# Reading an Antibody Interface on a DUF1905 Domain

An exposed tryptophan beside a phenylalanine is the most distinctive feature of this site: a greasy, aromatic patch on a surface otherwise rich in charge. The target is a DUF1905 domain-containing protein from the Terrabacteria group, and the binder is an antibody Fv, a paired VH and VL. All structures and binding effects here come from computation, and none has been measured.

Target sequence: MHIVFDGEIIFWRGPAPWYFVTVPEVESREIKAISNVVTYGWGVIPVRVRIGDTEWKTSLFPKDDRYLVPIKADIRKAEQLEEGDEVTVELEIQE

Starting design, VH and VL: VH: QVQLQESGPGLVKPSQTLSLTCTVSAYSITGPAYWNWIRQHPGKGLEWIGYILANGYTNYNPSLKSRVTISRDTSKNQFSLKLSSVTAADTAVYYCAREDITEDDESWGQGTTLTVSS VL: DIQMTQSPSSLSASVGDRVTITCRASQNVQFHVAWYQQKPGKVPKPLIYSASNLESGVPSRFSGSGSGTDFTLTISSLQPEDVATYFCHQSFSHPTTFGAGTKLELK

Computed backbone of the complex, before any changes:
């Protein structure tokens, strides 16, 4: 499955702070519908992601009927990303 | 901080199945991490075997995929490796390792030696 | 699979020398390369992640550089405790793969 969407870089300031982009509602439902992931435990989904010229592997996190894409510090440095920036995200999910 | 400890039999005969367990402390195996197995052959480099996620999703090195099973027991905070039909080529030090998904953080066990000998 | 070719396979240097170890990926791995230090009988210790970022607690004489296919680990001034085998590792694609190692010894 290949998904492309636009999203904003969000910084969560809680315990264990991190940056992410939220997968939109429609795309999140598409991911959930074809996923064989058991909801027991985390329910994370391994993906390959691309933003700009940077491609990497990570996992999607389920939250509030959406998925979150983690954006680690090395990715943000490479693409010069900050909280509030709008990015185009490409996801590839191996079926 | 997070500590990982491998345990296993040390010696296995050819054609048997080796079984190793990684016990994790000070961090829940249900946390956002890849739970990896890596091995190192005597006097040689390292080889990635595969990982398991808390939800049971696995990814294996294609070179080993037909013989490898990685599983977890969340109630014991453990994950395990089974490698079937072993030969002398499987003699190595086996490591378990935690690779964080949300932060750049990595923790290795101390390693356990497995020898395949008749 | 992506092959990681390290050179040299072994190296002798004096205390205070600048040491350079290289790693070449068979395909573009962007910046997804790590470096590990392994002393005899010990587990590999992470040194560098994402090509150039120093792991916590690693002395500043260690640095990493490169992107794409060519990567370098540098020790600016060799110390006796730096005697070890060094490995590079790509995490861009599965299976993730390691270089064969560079054994560093004192002259």
């Amino acid at each position: 499955m290949h998904i492309v969407f636009d999203g904003e870089i969000i910084f969560w300031r809680g315990p264990a702070p991190w940056y992410f982009v939220t997968v939109p509602e429609v795309e999140s439902r598409e991911i959930k519908a074809i996923s064989n992931v058991v909801t027991y435990g985390w329910g994370v989904i391994p993906v390959r992601v691309r933003i700009g010229d940077t491609e990497w592997k990570t996992s999607l996190f389920p939250k509030d009927d959406r998925y979150l894409v983690p954006i680690k510090a090395d990715i943000r440095k490479a693409e010069q990303l900050e909280e509030g920036d709008e990015v185009t995200v490409e996801l590839e999910i191996q079926e | 901080q997070v500590q990982l400890q491998e345990s296993g039999p040390g010696l296995v005969k050819p054609s048997q199945t080796l079984s190793l367990t990684c016990t994790v402390s000070a961090y829940s195996i249900t946390g956002p991490a890849y739970w990896n197995w890596i091995r190192q052959h005597p006097g040689k480099g390292l080889e990635w075997i595969g990982y398991i996620l808390a939800n049971g999703y696995t990814n294996y090195n294609p070179s080993l995929k037909s013989r490898v099973t990685i599983s977890r027991d969340t109630s014991k905070n453990q994950f395990s490796l089974k490698l079937s039909s072993v030969t002398a080529a499987d003699t190595a030090v086996y490591y378990c390792a935690r690779e964080d998904i949300t932060e750049d953080d990595e923790s290795w066990g101390q390693g356990t030696t497995l020898t395949v000998s008749s | 699979d992506i092959q990681m070719t390290q050179s040299p396979s072994s190296l002798s240097a004096s205390v205070g020398d600048r040491v350079t170890i290289t790693c070449r990926a068979s395909q573009n791995v962007q910046f997804h390369v790590a470096w590990y230090q392994q002393k005899p009988g010990k587990v590999p210790k992470p040194l560098i992640y994402s090509a150039s970022n120093l792991e916590s607690g690693v002395p500043s004489r260690f640095s990493g550089s490169g992107s794409g296919t060519d990567f370098t680990l540098t020790i600016s001034s060799l110390q006796p405790e730096d005697v070890a085998t060094y490995f590079c590792h790509q995490s861009f694609s599965h299976p993730t793969t390691f270089g064969a190692g560079t054994k560093l010894e004192l002259k």

Numbering runs sequentially along each chain. Binder residues carry a VH or VL label, and residues without one belong to the target. The tryptophan is W18 and its neighbor is F61. In the starting design, VH covers them with P32, I101 and T102, while VH L53 and Y57 pack on P46. VL reaches across T54, E55, K57 and D74. Each design below is compared with the baseline, the best design so far.

## VH at P46 and the W18 patch

The first design combines the substitutions VH Y57G and VL S91L. On this prediction, the pair would make binding weaker, so the baseline stays as it is. VH Y57 packs on P46, and glycine makes no steady contact there, probably because it has no side chain to offer. VH Y34 also loses its hydrogen bond to S59. VL L91 only grazes K57, much as S91 did.

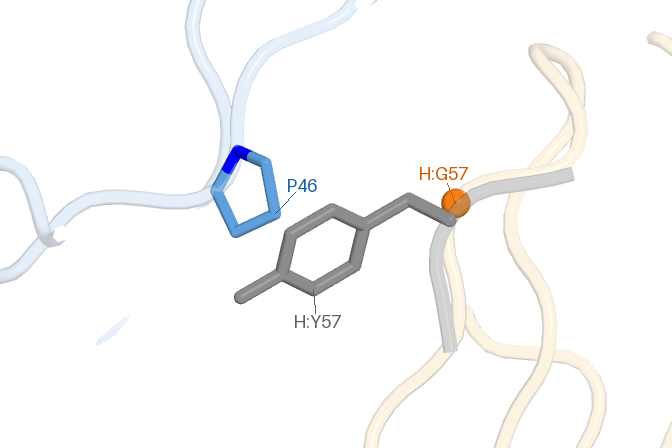
Close-up of VH Y57G near P46, with the old side chain in gray, the new one in orange and the target's residues in blue. These views use one predicted model apiece and draw its polar contacts as dashes; a bond that most other predictions lack is treated as absent in the text.

Next come VH T102S and VH E103A, both in CDR-H3. Due to these substitutions, the interaction is predicted to be badly undermined, and neither is kept. In the baseline, T102 packs on W18 and F61, while E103 bonds to K72 through its backbone. The variant's pose is too uncertain to read new contacts from. Alanine still has a backbone, and serine is only slightly smaller than threonine, so the contacts don't explain the size of the loss.

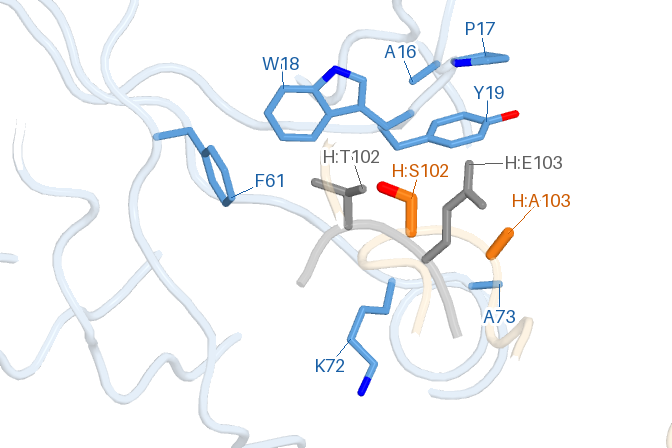
Close-up of VH T102S and VH E103A, with A16, P17, W18, Y19, F61, K72 and A73 drawn.

## VL CDR-L1 and the D74 helix

The next design carries VL F31M and VL S50D. The variant's engagement with the target likely fades sharply, and the baseline holds. F31 packs on T54, D74, I75 and A78, and S50 hydrogen-bonds to D74. The model can't settle the variant's pose. One likely problem is charge: aspartate at position 50 would place a second acid beside D74.

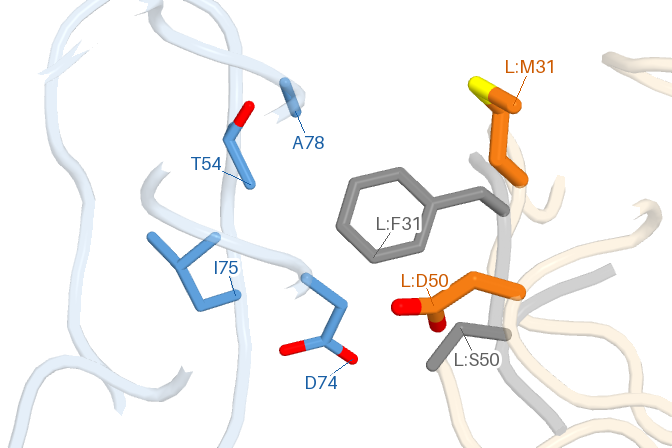
Close-up of VL F31M and VL S50D, laid onto the earlier design's pose, with T54, D74, I75 and A78 drawn.

VL F31L is then paired with VL T96G. On this prediction, the two would make binding far weaker, and the baseline is unchanged. T96 has only marginal contact with K57, whereas F31 sits among four target residues. Leucine is greasy but smaller and has no aromatic ring, which may leave that surface poorly covered. The modelled pose is again unreliable, so this remains an inference.

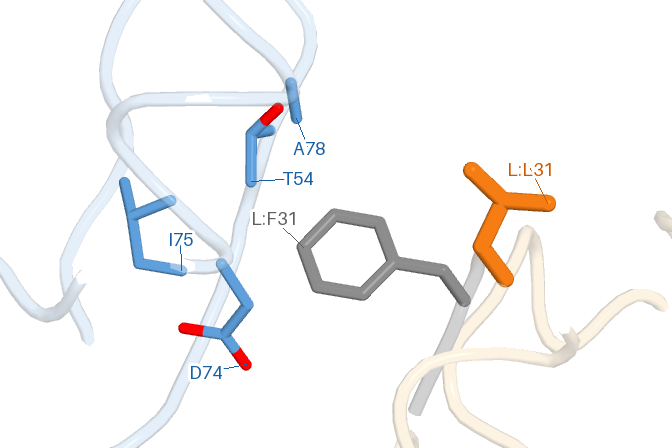
Close-up of VL F31L, laid onto the earlier design's pose, with T54, D74, I75 and A78 drawn.

VH Y57M and VL Q30S come together in the following design. Due to this pair, the interaction is predicted to be severely undermined, and neither substitution moves forward. Y57 packs on P46. The side chain of Q30 hydrogen-bonds to the backbone of D53 and E55 and packs on T54 and E55. Serine is much shorter than glutamine and may not span those contacts, though no dependable pose shows what replaces them.

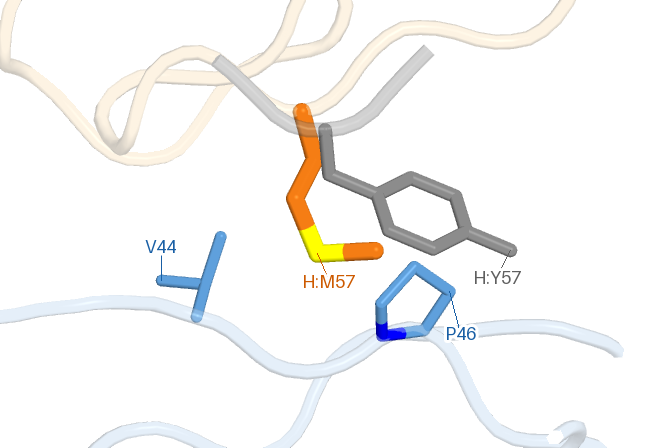
Close-up of VH Y57M, with V44 and P46 drawn.

Another design joins VH T30S to VL F31Y. The variant's engagement with the target likely fades by a wide margin, leaving the baseline in place. T30 bonds to W42 through its backbone, which serine also has. Tyrosine keeps the ring of F31 but adds a polar hydroxyl, perhaps unwelcome beside I75 and A78. The pose is too unsure to test that idea.

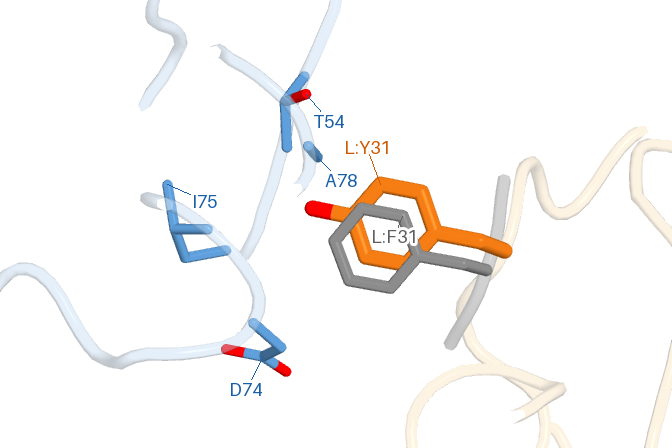
Close-up of VL F31Y, laid onto the earlier design's pose, with T54, D74, I75 and A78 drawn.

VH Y57E and VL F31M make up the next design. On this prediction, they would make binding much weaker, and the baseline stands. Here new contacts do appear: E57 hydrogen-bonds to T58 and forms a salt bridge with K72, as expected of opposite charges. But the binder settles in a different pose, Y57's packing on P46 is gone, and M31 finds no lasting contact. The new polar contacts apparently don't make up for what is lost.

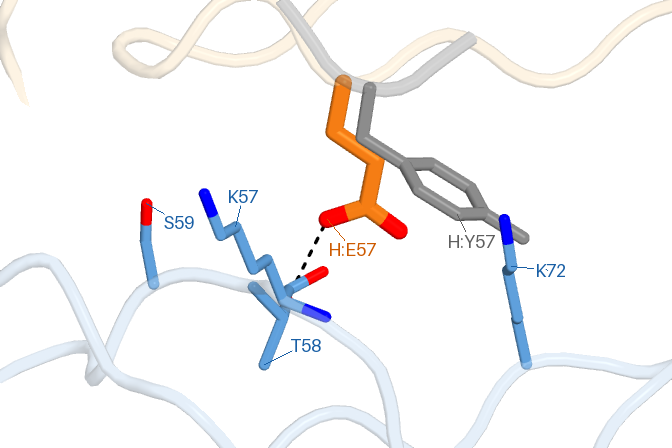
Close-up of VH Y57E, with the old binder laid onto the new pose and K57, T58, S59 and K72 drawn.

## VL CDR-L3 over K57

Attention turns to VL S91D and VL H94F. Due to this pair, the interaction is predicted to be reinforced, and both substitutions join the baseline. S91 merely brushes K57, while D91 bonds to it through its backbone. F94 packs on K57 just as H94 did. An acid near a lysine is a plausible source of the gain, but the two changes aren't separated. The gain also comes despite the loss of VH D104's salt bridge with K72.

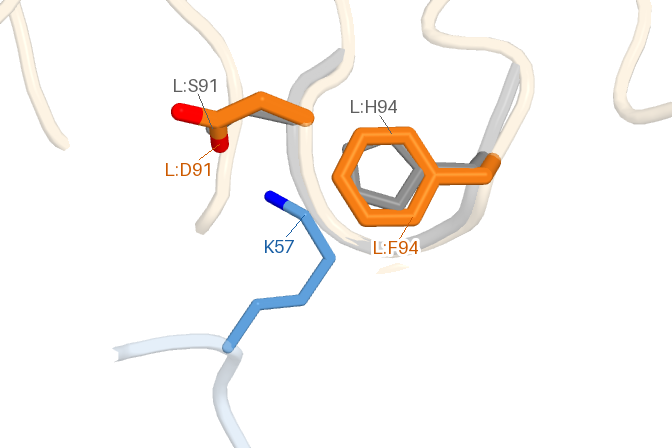
Close-up of VL H94F and VL S91D, with K57 drawn.

## VH Y57 and VL Q30

On the new baseline, VH Y57N is combined with VL Q30H. The variant's engagement with the target likely fades heavily, so neither is adopted. Y57 still packs on P46 in the baseline, and Q30 still holds the backbone of D53 and E55. Asparagine is smaller and more polar than tyrosine and has no ring to lay against proline. No trustworthy pose shows the replacement contacts.

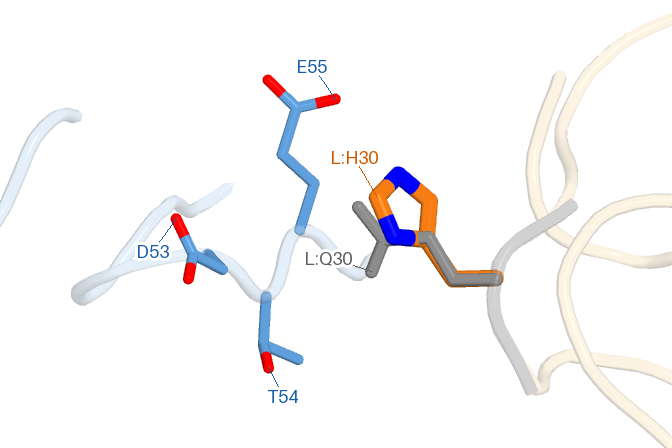
Close-up of VL Q30H, with D53, T54 and E55 drawn.

The same two positions change again, to VH Y57V and VL Q30R. On this prediction, the pair would make binding far weaker, and the baseline remains. Valine is greasy but much smaller than tyrosine, so it may cover P46 poorly. Arginine also swaps a neutral side chain for a longer, charged one. With the pose unresolved, neither change can be singled out.

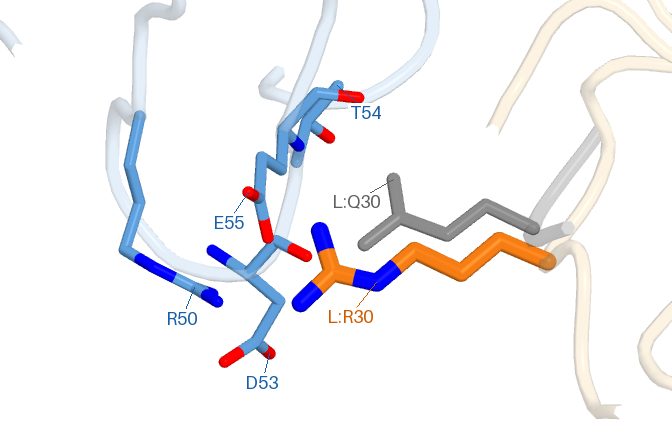
Close-up of VL Q30R, laid onto the earlier design's pose, with R50, D53, T54 and E55 drawn.

## The central strands: P46, R48 and T58

VH L53D and VL F92L form the next design. Due to them, the interaction is predicted to be gravely undermined, and both are dropped. L53 packs on P46, but D53 only skims V44, P46 and S59, probably because a charged side chain suits this greasy contact poorly. L92 still packs on R48 and E55 but loses the backbone bond to R48. Elsewhere, VH N55 gives up its hydrogen bond to V44's backbone, T102 its packing on F61 and E103 its backbone bond to K72.

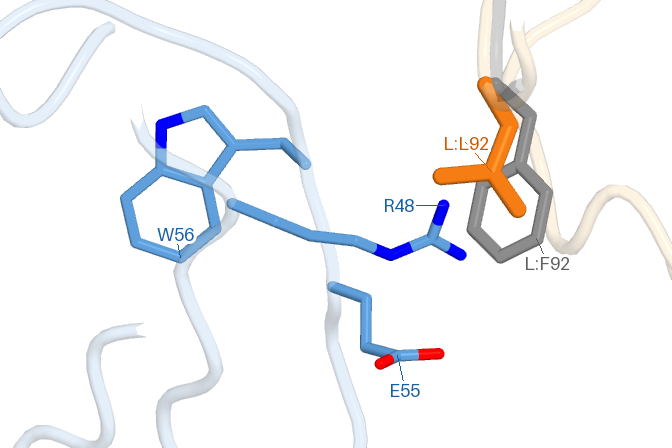
Close-up of VL F92L, with R48, E55 and W56 drawn.

Two VH substitutions follow, Y34Q and A54S. The variant's engagement with the target likely fades greatly, and the baseline is retained. Y34 hydrogen-bonds to S59 and to the backbone of T58, but Q34 makes no steady contact, perhaps because it is smaller. A54 packs on W42, while S54 only touches V44 lightly. CDR-H3 loosens too: D100 and E103 lose backbone bonds to K72, and I101 no longer packs on S59.

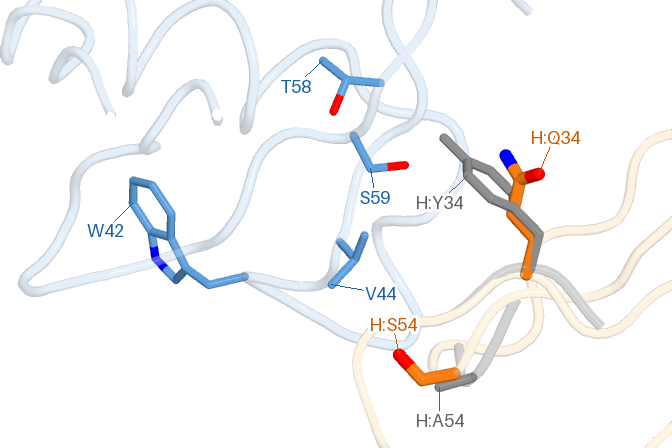
Close-up of VH Y34Q and VH A54S, with W42, V44, T58 and S59 drawn.

Next, VH Y34E is paired with VL F92T. On this prediction, they would make binding far weaker, and the baseline carries on. E34 has only slight contact with K57 in place of tyrosine's hydrogen bonds. T92 keeps the backbone bond to R48 but loses the packing on R48 and E55, as might be expected without the ring. VL D91 gains a salt bridge with K57, yet this doesn't rescue the design.

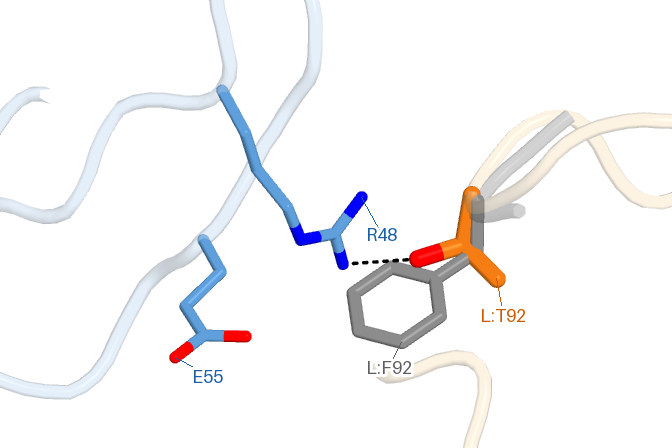
Close-up of VL F92T, with R48 and E55 drawn.

## P46, D74 and W18 revisited

VH Y57S now appears alongside VL S50D. Due to the pair, the interaction is predicted to be deeply undermined, and the baseline is kept. Serine has neither the size nor the ring that Y57 lays on P46, and D50 again brings an acid toward D74. The model offers no pose firm enough to say which matters more.

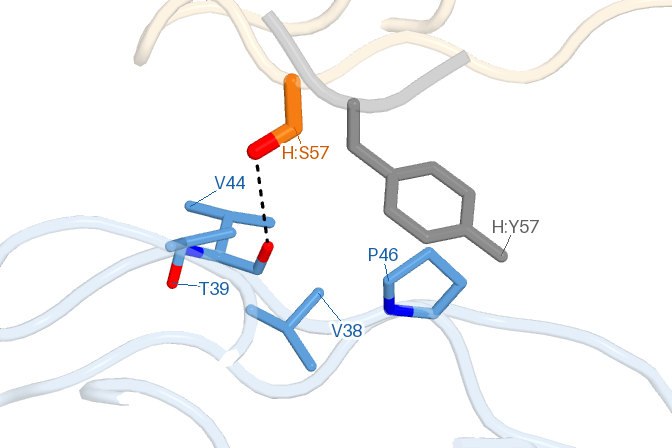
Close-up of VH Y57S, with V38, T39, V44 and P46 drawn.

VH A54V and VH T102G come as another pair. The variant's engagement with the target likely intensifies, and both substitutions enter the baseline. Neither makes a strong contact itself: V54 loses A54's packing on W42, and G102 only lightly meets W18, P70 and K72. The neighbors gain instead. P32 and I101 now pack on W18, and the side chain of E103 bonds to A73's backbone, while D100 and E103 lose backbone bonds to K72. The smaller glycine may leave room for this, but the pair isn't separated.

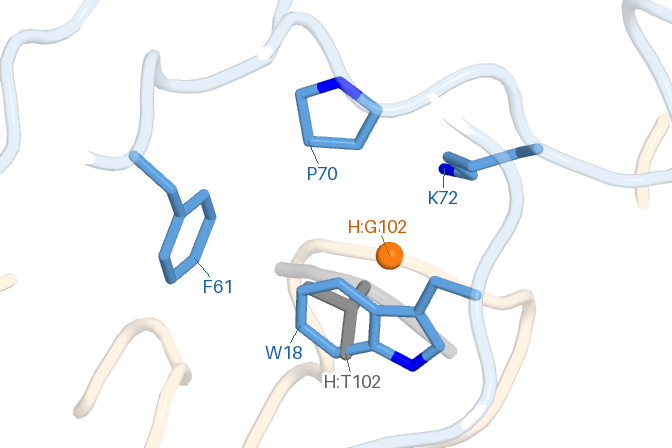
Close-up of VH T102G, with W18, F61, P70 and K72 drawn.

The last design combines VH Y57D with VL H32N. On this prediction, the two would make binding much weaker, and neither is carried forward. H32 hydrogen-bonds to E55's backbone and packs on W56, while Y57 packs on P46. Aspartate is small and charged, a poor likely match for proline. The variant's pose is too doubtful to show how either contact changes.

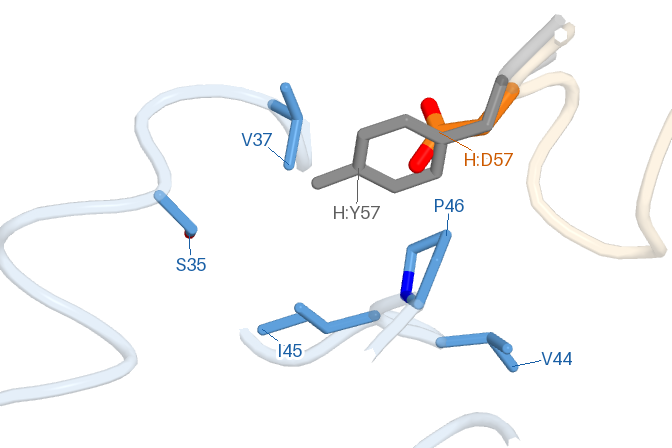
Close-up of VH Y57D, laid onto the earlier design's pose, with S35, V37, V44, I45 and P46 drawn.

## The assembled interface

The best design is therefore the baseline with VH A54V and T102G and VL S91D and H94F. It is predicted to bind far more strongly than the start.

Final design, VH and VL: VH: QVQLQESGPGLVKPSQTLSLTCTVSAYSITGPAYWNWIRQHPGKGLEWIGYILVNGYTNYNPSLKSRVTISRDTSKNQFSLKLSSVTAADTAVYYCAREDIGEDDESWGQGTTLTVSS VL: DIQMTQSPSSLSASVGDRVTITCRASQNVQFHVAWYQQKPGKVPKPLIYSASNLESGVPSRFSGSGSGTDFTLTISSLQPEDVATYFCHQDFSFPTTFGAGTKLELK

In its modelled complex, VH P32, D100 and I101 all pack on W18. E103 forms a salt bridge with R76 as well as its bond to A73, and D104 pairs with K72 despite lying close to the like-charged D74.

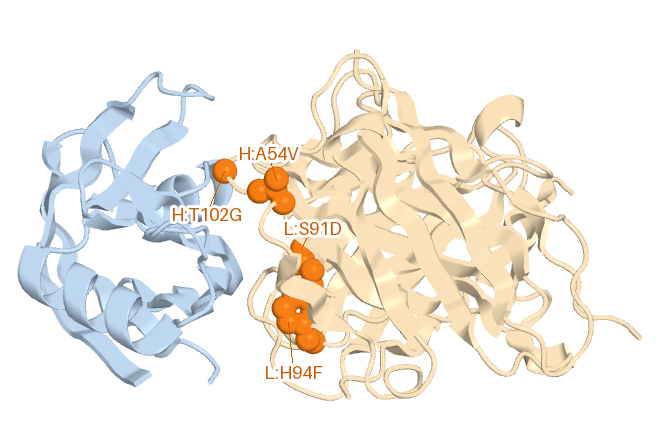
The whole final complex, with the target in pale blue, the binder in pale orange and the side chains that differ from the start as orange spheres.

## What this target wants from a binder

The predictions favor a large aromatic residue at VH 57, against P46. Glycine, methionine, glutamate, asparagine, valine, serine and aspartate all come out worse there, though always alongside another change. VH 53 seems to want a greasy side chain on the same proline, and VH 34 a tyrosine that can bond to T58 and S59; both lessons also rest on paired changes.

On VL, phenylalanine looks best at position 31, since methionine, leucine and even tyrosine accompany losses. Q30 appears suited to the backbone of D53 and E55, and F92 to R48 and E55. Position 50 favors a small, neutral residue, and an acid facing D74 is best avoided. Near K57, aspartate at VL 91 and phenylalanine at VL 94 are favored as a pair.

Around W18, the predictions favor close packing by VH P32 and I101, with glycine at 102 and valine at 54 supported only together. The broader caution is that a new salt bridge is not enough: designs that gain one at K72 or K57 still fare far worse when aromatic contacts are lost elsewhere.